The target is a bacterial AraC-type arabinose-binding/dimerisation domain-containing protein: MKVIDTKSQIAFTSEAKNSFIIFDSDQARLAMFCSEAGQGVKKCRSNSRVIMTVLEGKGIFLTDDKEVEGGPGSIIIWEPGESHGYIAKTRLVFVATIAPRP

The starting design is a 68-residue minibinder: SVSAAAMEAFLRMLYDMGALSDEEFEELIRAVRSGRDPERQVLESLRRLGLEALVEQFEDFLEEEARQ

Predicted structure:
Amino acid sequence: MKVIDTKSQIAFTSEAKNSFIIFDSDQARLAMFCSEAGQGVKKCRSNSRVIMTVLEGKGIFLTDDKEVEGGPGSIIIWEPGESHGYIAKTRLVFVATIAPRP
Amino acid sequence: SVSAAAMEAFLRMLYDMGALSDEEFEELIRAVRSGRDPERQVLESLRRLGLEALVEQFEDFLEEEARQ
């Protein structure tokens, strides 16, 4: 059993890191994202399921033809192969879960 | 021009979003570190790997960084 306290993992840099892995296994990978307003990636794809769990702030979460706003407590779930992306509206903290590892 | 550090940070973000396998990520990082014309090398590697959607995202990233 492992426990990760996400509050202790929150980090912001001006440019060098917007994300980092906090757990990595064949069955799942977890990464923290700490973005400033306006940062993000609008369009990616993965053969794995992607889940983003918002801890702080607000963002727009995207697929090809839809977008939704997410805030603390939002869980956004993409299907495998579905386009996924986000843009931070405020300073934004979320965990991305990728299952299985790509 | 865009720094190698900025390109590596962007590629890590794609990796952490699940868009790249370990092997794809390692190849792209090698392209950044190739010495000459890393922007072109990354674009060529993305196309070779069949990652066309990421070509557009990388081009957008380069344009945004060039404005700063």

The binder's first helix lies across target strands bearing Ser19, Phe20, Ile21, Ala31 and Phe33, and sets its Met17 among target Phe33, Val41, Cys44 and Tyr86. The following loop and the fourth helix meet the target loop from Lys42 to Ser46. Every structure and outcome described here is computed rather than measured.

## Variant 1: positions 16, 51 and 57

The first variant is p.Asp16His + p.Leu51His + p.Gln57Asp. Binder Asp16 hydrogen-bonds to target Ser19 and the Phe20 backbone, loop residue Leu51 has no steady partner, and Gln57, in helix 4, bonds to the target Lys42 backbone.

The combination is expected to enhance affinity and becomes the current lead. His16 keeps the Ser19 bond and extends its packing to target Phe20 and Ile21, suggesting that a ring covers these strands better. Asp57 adds a bond to the target Lys43 backbone, so the credit may be shared.

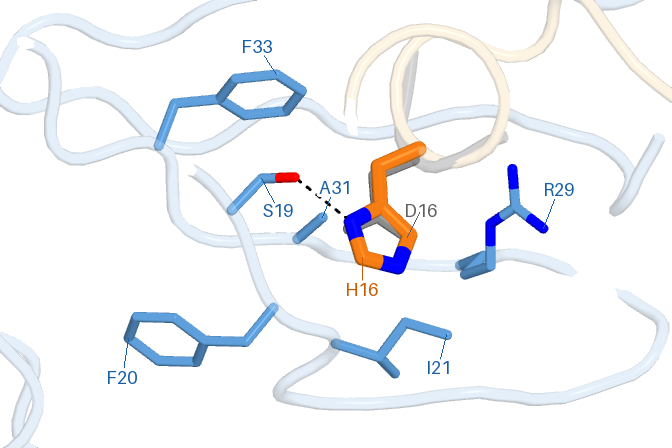
The p.Asp16His swap, with the old side chain gray, the new one orange, and target residues including Ser19, Phe20 and Ile21 blue. Only one of the repeated predictions is pictured each time, with dashes for its possible hydrogen bonds; some don't hold up in repeat predictions, and the text doesn't count them.

## Variant 2: positions 11, 16 and 53

In p.Leu11Phe + p.His16Asp + p.Ala53Gly, the strand-facing histidine reverts to aspartate. Binder Leu11 has no stable contact, while Ala53 rests against target Lys43.

These swaps are expected to reduce affinity sharply. Phe11 finds no partner, Gly53 only grazes Lys43, and Asp16 misses target Ile21, which fits the idea that the ring is useful.

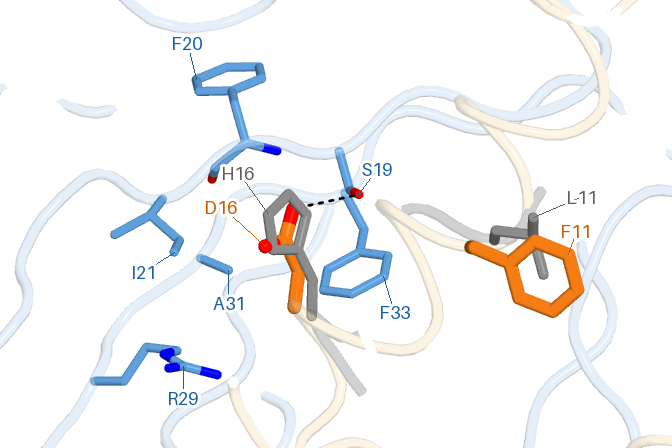
The p.His16Asp + p.Leu11Phe swaps, with target Ser19, Ile21 and Phe33.

## Variant 3: positions 13, 15 and 16

Next comes p.Met13Tyr + p.Tyr15Asp + p.His16Trp. Near His16 on helix 1, Met13 touches target Phe33 and Val41, and the Tyr15 backbone bonds to target Arg29.

The trio is expected to reduce affinity greatly, and the binder cannot be placed reliably. Two enlarged side chains may crowd the helix off the strands.

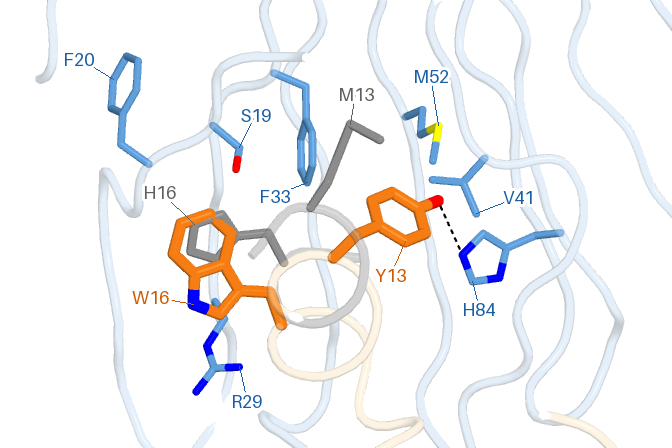
The p.His16Trp + p.Met13Tyr swaps, with target Ser19, Phe33 and Val41.

## Variant 4: positions 12 and 16

The pair p.Arg12Ile + p.His16Arg replaces an arginine that brushes target Lys17 and Ser19, along with the histidine bonded to Ser19.

It is expected to reduce affinity substantially. No dependable binding geometry emerges; perhaps a long, charged arginine fits poorly where the compact ring sits.

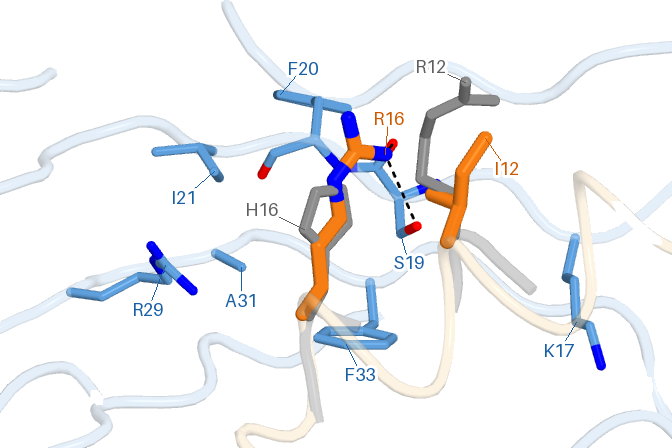
The p.His16Arg + p.Arg12Ile swaps, with target Lys17, Ser19 and Phe33.

## Variant 5: positions 22 and 54

With p.Asp22Tyr + p.Leu54Asp, the changes fall on helix 2, where Asp22 forms a salt bridge with target Arg101, and helix 4, where Leu54 leans on target Cys44.

Together they are expected to reduce affinity markedly. Tyr22 holds no steady contact, and Asp54 scarcely reaches target Lys43 and Cys44. Either the missing charge pair or the looser packing could be responsible.

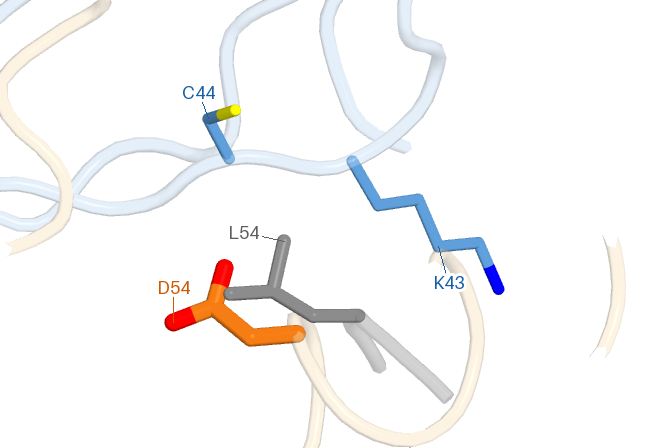
The p.Leu54Asp swap, with target Lys43 and Cys44.

## Variant 6: positions 19, 53 and 54

All three sites in p.Ala19His + p.Ala53Asn + p.Leu54Phe face the target loop: binder Ala19 and Leu54 touch its Cys44, and Ala53 its Lys43.

This set is expected to reduce affinity severely and leaves the binder's placement uncertain. Three larger side chains may be more than the loop accommodates.

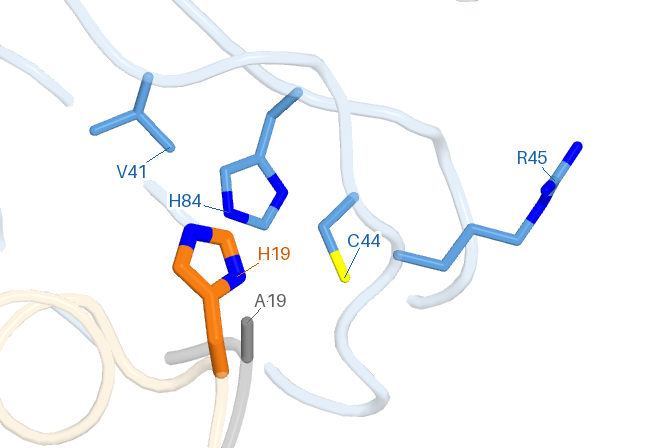
The p.Ala19His swap, with target Cys44, Arg45 and His84.

## Variant 7: positions 9 and 17

In p.Ala9Lys + p.Met17Val, the outgoing alanine has no regular partner. The methionine nestles among target Phe33, Cys44, Met52 and Tyr86, with its backbone bonded to target His84.

The swaps are expected to reduce affinity by a wide margin. Val17 retains only Phe33 and Cys44, and Lys9 hardly meets the target. A short, branched valine probably cannot fill the hydrophobic space that methionine reaches.

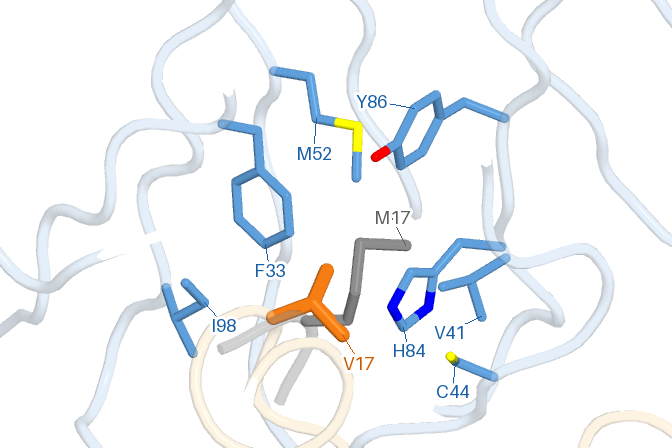
The p.Met17Val swap, with target Phe33, Cys44, Met52 and Tyr86.

## Variant 8: positions 12 and 18

The variant p.Arg12Glu + p.Gly18Lys reverses a charge near target Lys17 and replaces the loop glycine whose backbone bonds to target Ser46.

Doing so is expected to reduce affinity strongly, with no trustworthy model of the complex. Glycine permits backbone angles that other residues resist, and the turn after helix 1 may need them.

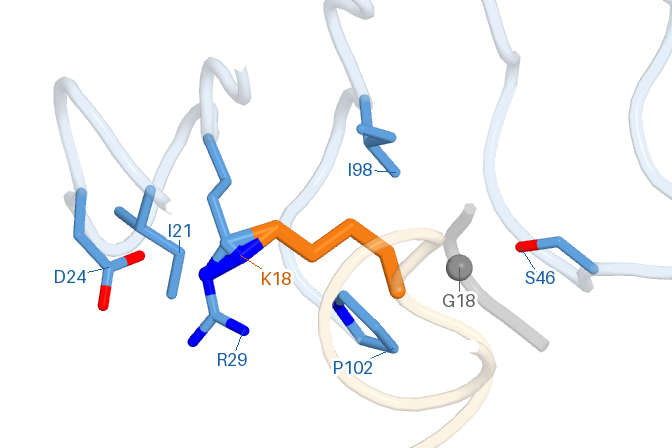
The p.Gly18Lys swap, with target Arg29, Ser46 and Ile98.

## Variant 9: positions 12 and 17

Here p.Arg12Tyr + p.Met17Gln alters the lightly engaged arginine and the methionine lying against target Phe33 and Met52.

The pair is expected to reduce affinity greatly, and no convincing arrangement appears. Glutamine approaches methionine in length, but its polar amide is probably costly to bury.

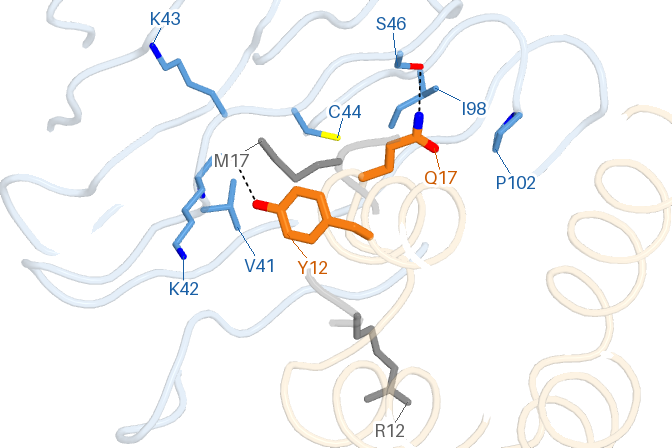
The p.Met17Gln + p.Arg12Tyr swaps, with target Val41, Cys44 and Ser46.

## Variant 10: positions 17 and 56

The same glutamine appears in p.Met17Gln + p.Glu56Gly, which also removes the binder glutamate paired with target Lys43.

This too is expected to reduce affinity steeply, again without a reliable placement. Suspicion falls on the shared Gln17, although Gly56 gives up a charge and may loosen helix 4.

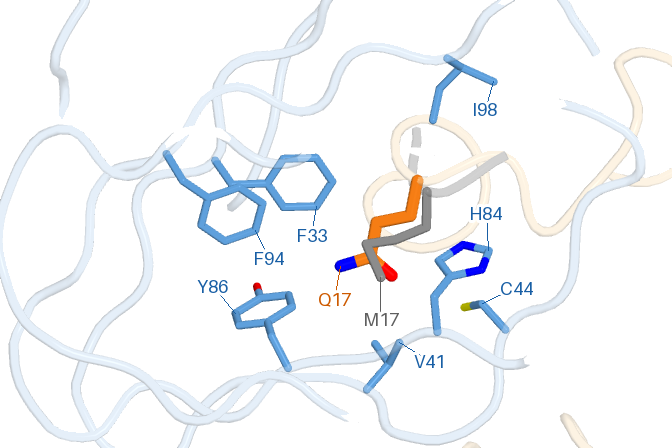
The p.Met17Gln swap, laid onto the current lead's pose, with target Phe33, Cys44 and Tyr86.

## Variant 11: positions 15 and 19

In p.Tyr15Ala + p.Ala19Phe, one ring leaves and another arrives. Binder Tyr15 bonds through its backbone to target Arg29, and Ala19 touches target Cys44.

The exchange is expected to reduce affinity. Phe19 spreads over target Val41, Cys44, Arg45 and His84, but Ala15 disengages, and binder Phe10, Met13 and Leu14 lose packing. The new ring may displace helix 1.

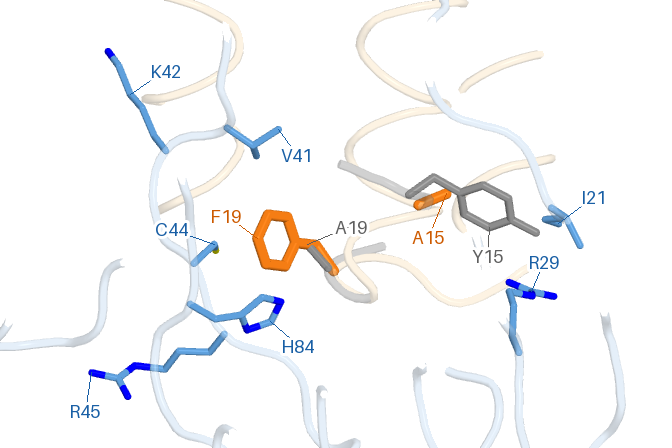
The p.Ala19Phe + p.Tyr15Ala swaps, with target Arg29, Cys44 and His84.

## Variant 12: positions 10 and 56

Two conservative swaps make up p.Phe10Tyr + p.Glu56Gln. Binder Phe10 sits on target Val41, and Glu56 forms a salt bridge with target Lys43.

They are expected to reduce affinity. Tyr10 merely skims target Lys17 and Val41, Gln56 has no steady partner, and binder Asp57 loses its bond to the Lys43 backbone. A weaker hold on the positively charged loop is one plausible cause.

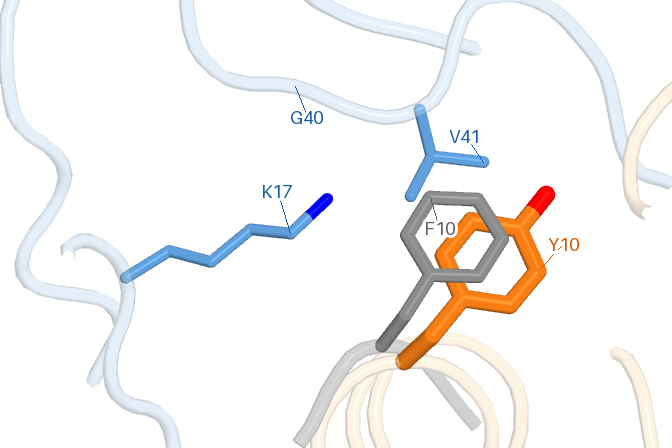
The p.Phe10Tyr swap, with target Lys17, Gly40 and Val41.

## Variant 13: positions 9 and 53

Two alanines change in p.Ala9Ile + p.Ala53Gly, the first without a stable contact and the second against target Lys43.

Expected to enhance affinity, both swaps carry forward into the current lead. Ile9 reaches target Glu15, possibly extending the footprint of helix 1. Gly53 has little contact with Lys43, while binder Glu56 now packs against it. Gly53 also appears in variant 2, so its presence alone does not decide the outcome.

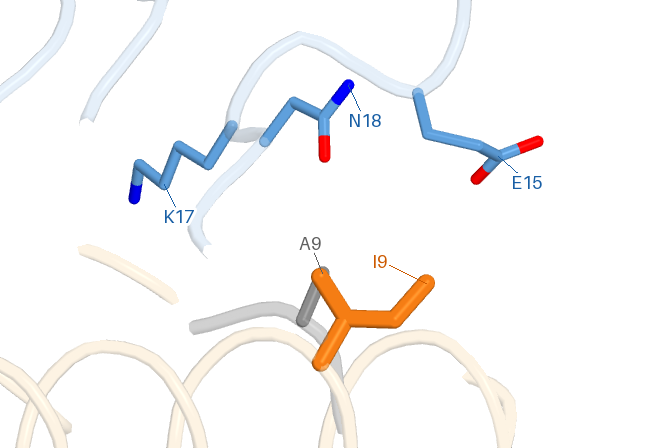
The p.Ala9Ile swap, with target Glu15, Lys17 and Asn18.

## Variant 14: positions 10 and 19

The swaps p.Phe10Glu + p.Ala19Tyr replace a ring now resting on target Lys17 and Val41, and the alanine beside target Cys44.

This pairing is expected to reduce affinity. Glu10 forms a salt bridge with Lys17 and Tyr19 hydrogen-bonds to target His84, yet binder Leu14, His16 and Met17 each lose some packing. The additions seem to come at the expense of the central fit.

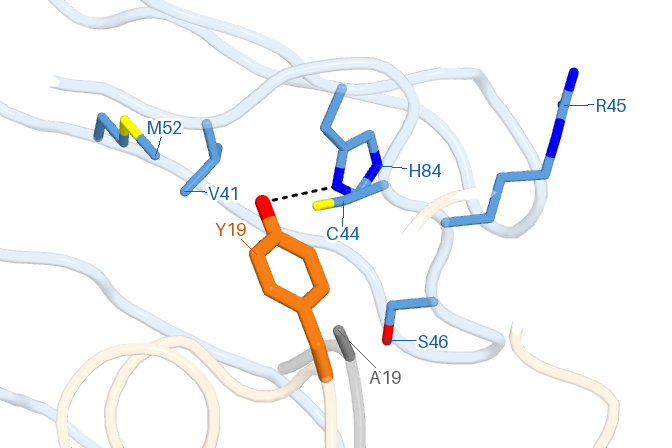
The p.Ala19Tyr swap, with target Cys44, Arg45, Ser46 and His84.

## Variant 15: positions 16, 19 and 57

In p.His16Asn + p.Ala19Phe + p.Asp57Ile, the outgoing residues contact, respectively, the target's strands, its Cys44, and the backbone of its Lys42 and Lys43.

The three are expected to reduce affinity heavily. Asn16 still bonds to target Ser19 but packs only against Phe33, and the Ile57 side chain cannot hydrogen-bond. Phe19 again accompanies lost helix 1 packing, so each swap may contribute.

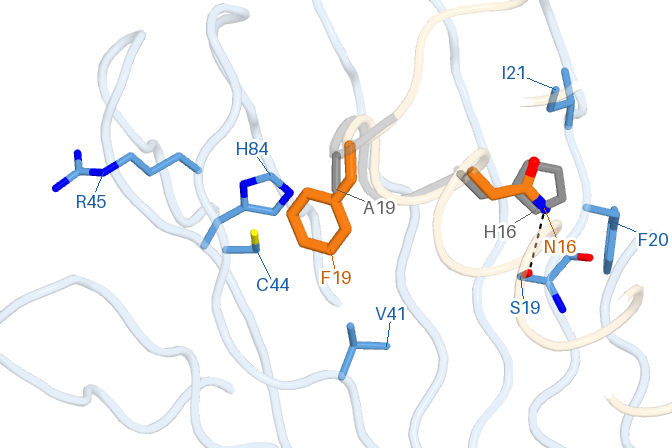
The p.His16Asn + p.Ala19Phe swaps, with target Ser19, Cys44 and His84.

## Variant 16: positions 10 and 54

With p.Phe10Gln + p.Leu54Glu, polar groups replace the phenylalanine on target Lys17 and Val41 and the leucine on target Cys44.

The change is expected to enhance affinity, making this the current lead. Gln10 hydrogen-bonds to target Lys17 and the Gly40 backbone, and binder Arg12 gains bonds to target Asn18 and the Ser19 backbone. Glu54 keeps the Cys44 contact and bonds to the target Arg45 backbone, perhaps because it reaches farther than the aspartate of variant 5. Neither swap is tested alone.

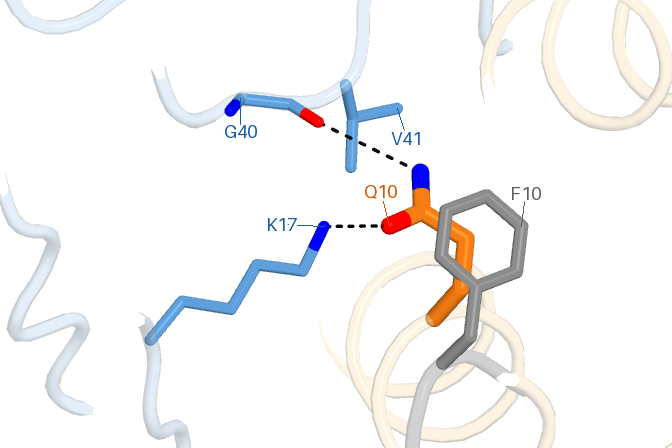
The p.Phe10Gln swap, with target Lys17, Gly40 and Val41.

## What the predictions favor

The best design overall is variant 16: SVSAAAMEIQLRMLYHMGALSDEEFEELIRAVRSGRDPERQVLESLRRLGHEGEVEDFEDFLEEEARQ

It carries p.Ala9Ile + p.Phe10Gln + p.Asp16His + p.Leu51His + p.Ala53Gly + p.Leu54Glu + p.Gln57Asp. Together these are expected to enhance affinity greatly over the start, and the interface is confidently modelled.

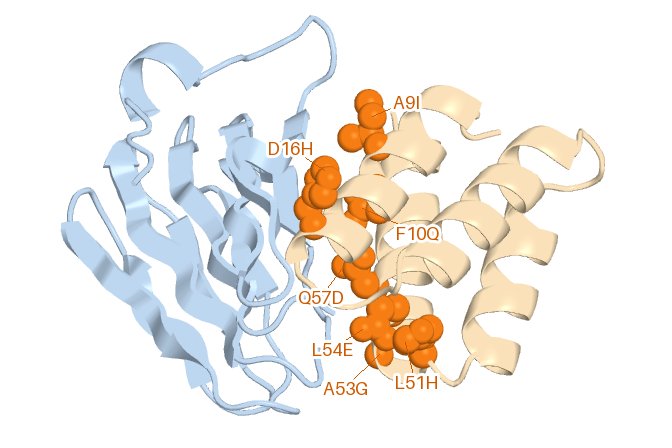
The whole complex, with the target pale blue, the binder pale orange, and side chains that differ from the start as orange spheres.

Because every variant combines swaps, preferences at single positions remain inferences. At the binder's center, the predictions favor His16, a compact ring that both packs and hydrogen-bonds on the strands, and long, flexible, hydrophobic Met13 and Met17 against target Phe33, Val41 and Tyr86. Binder Gly18 follows, offering its backbone to target Ser46.

Around that center, they favor Ile9 for packing and Gln10 and Arg12 for hydrogen bonds. Acidic binder residues suit this target's basic loops: Glu54, Glu56, Asp57 and Glu64 engage target Lys42 to Arg45, and Asp22 pairs with target Arg101.

The predictions disfavor variants that replace binder His16, shorten Met17 or make it polar, put a ring at position 19, or remove those acidic partners. Extra contacts at the rim appear worthwhile only when the central residues of helix 1 stay seated.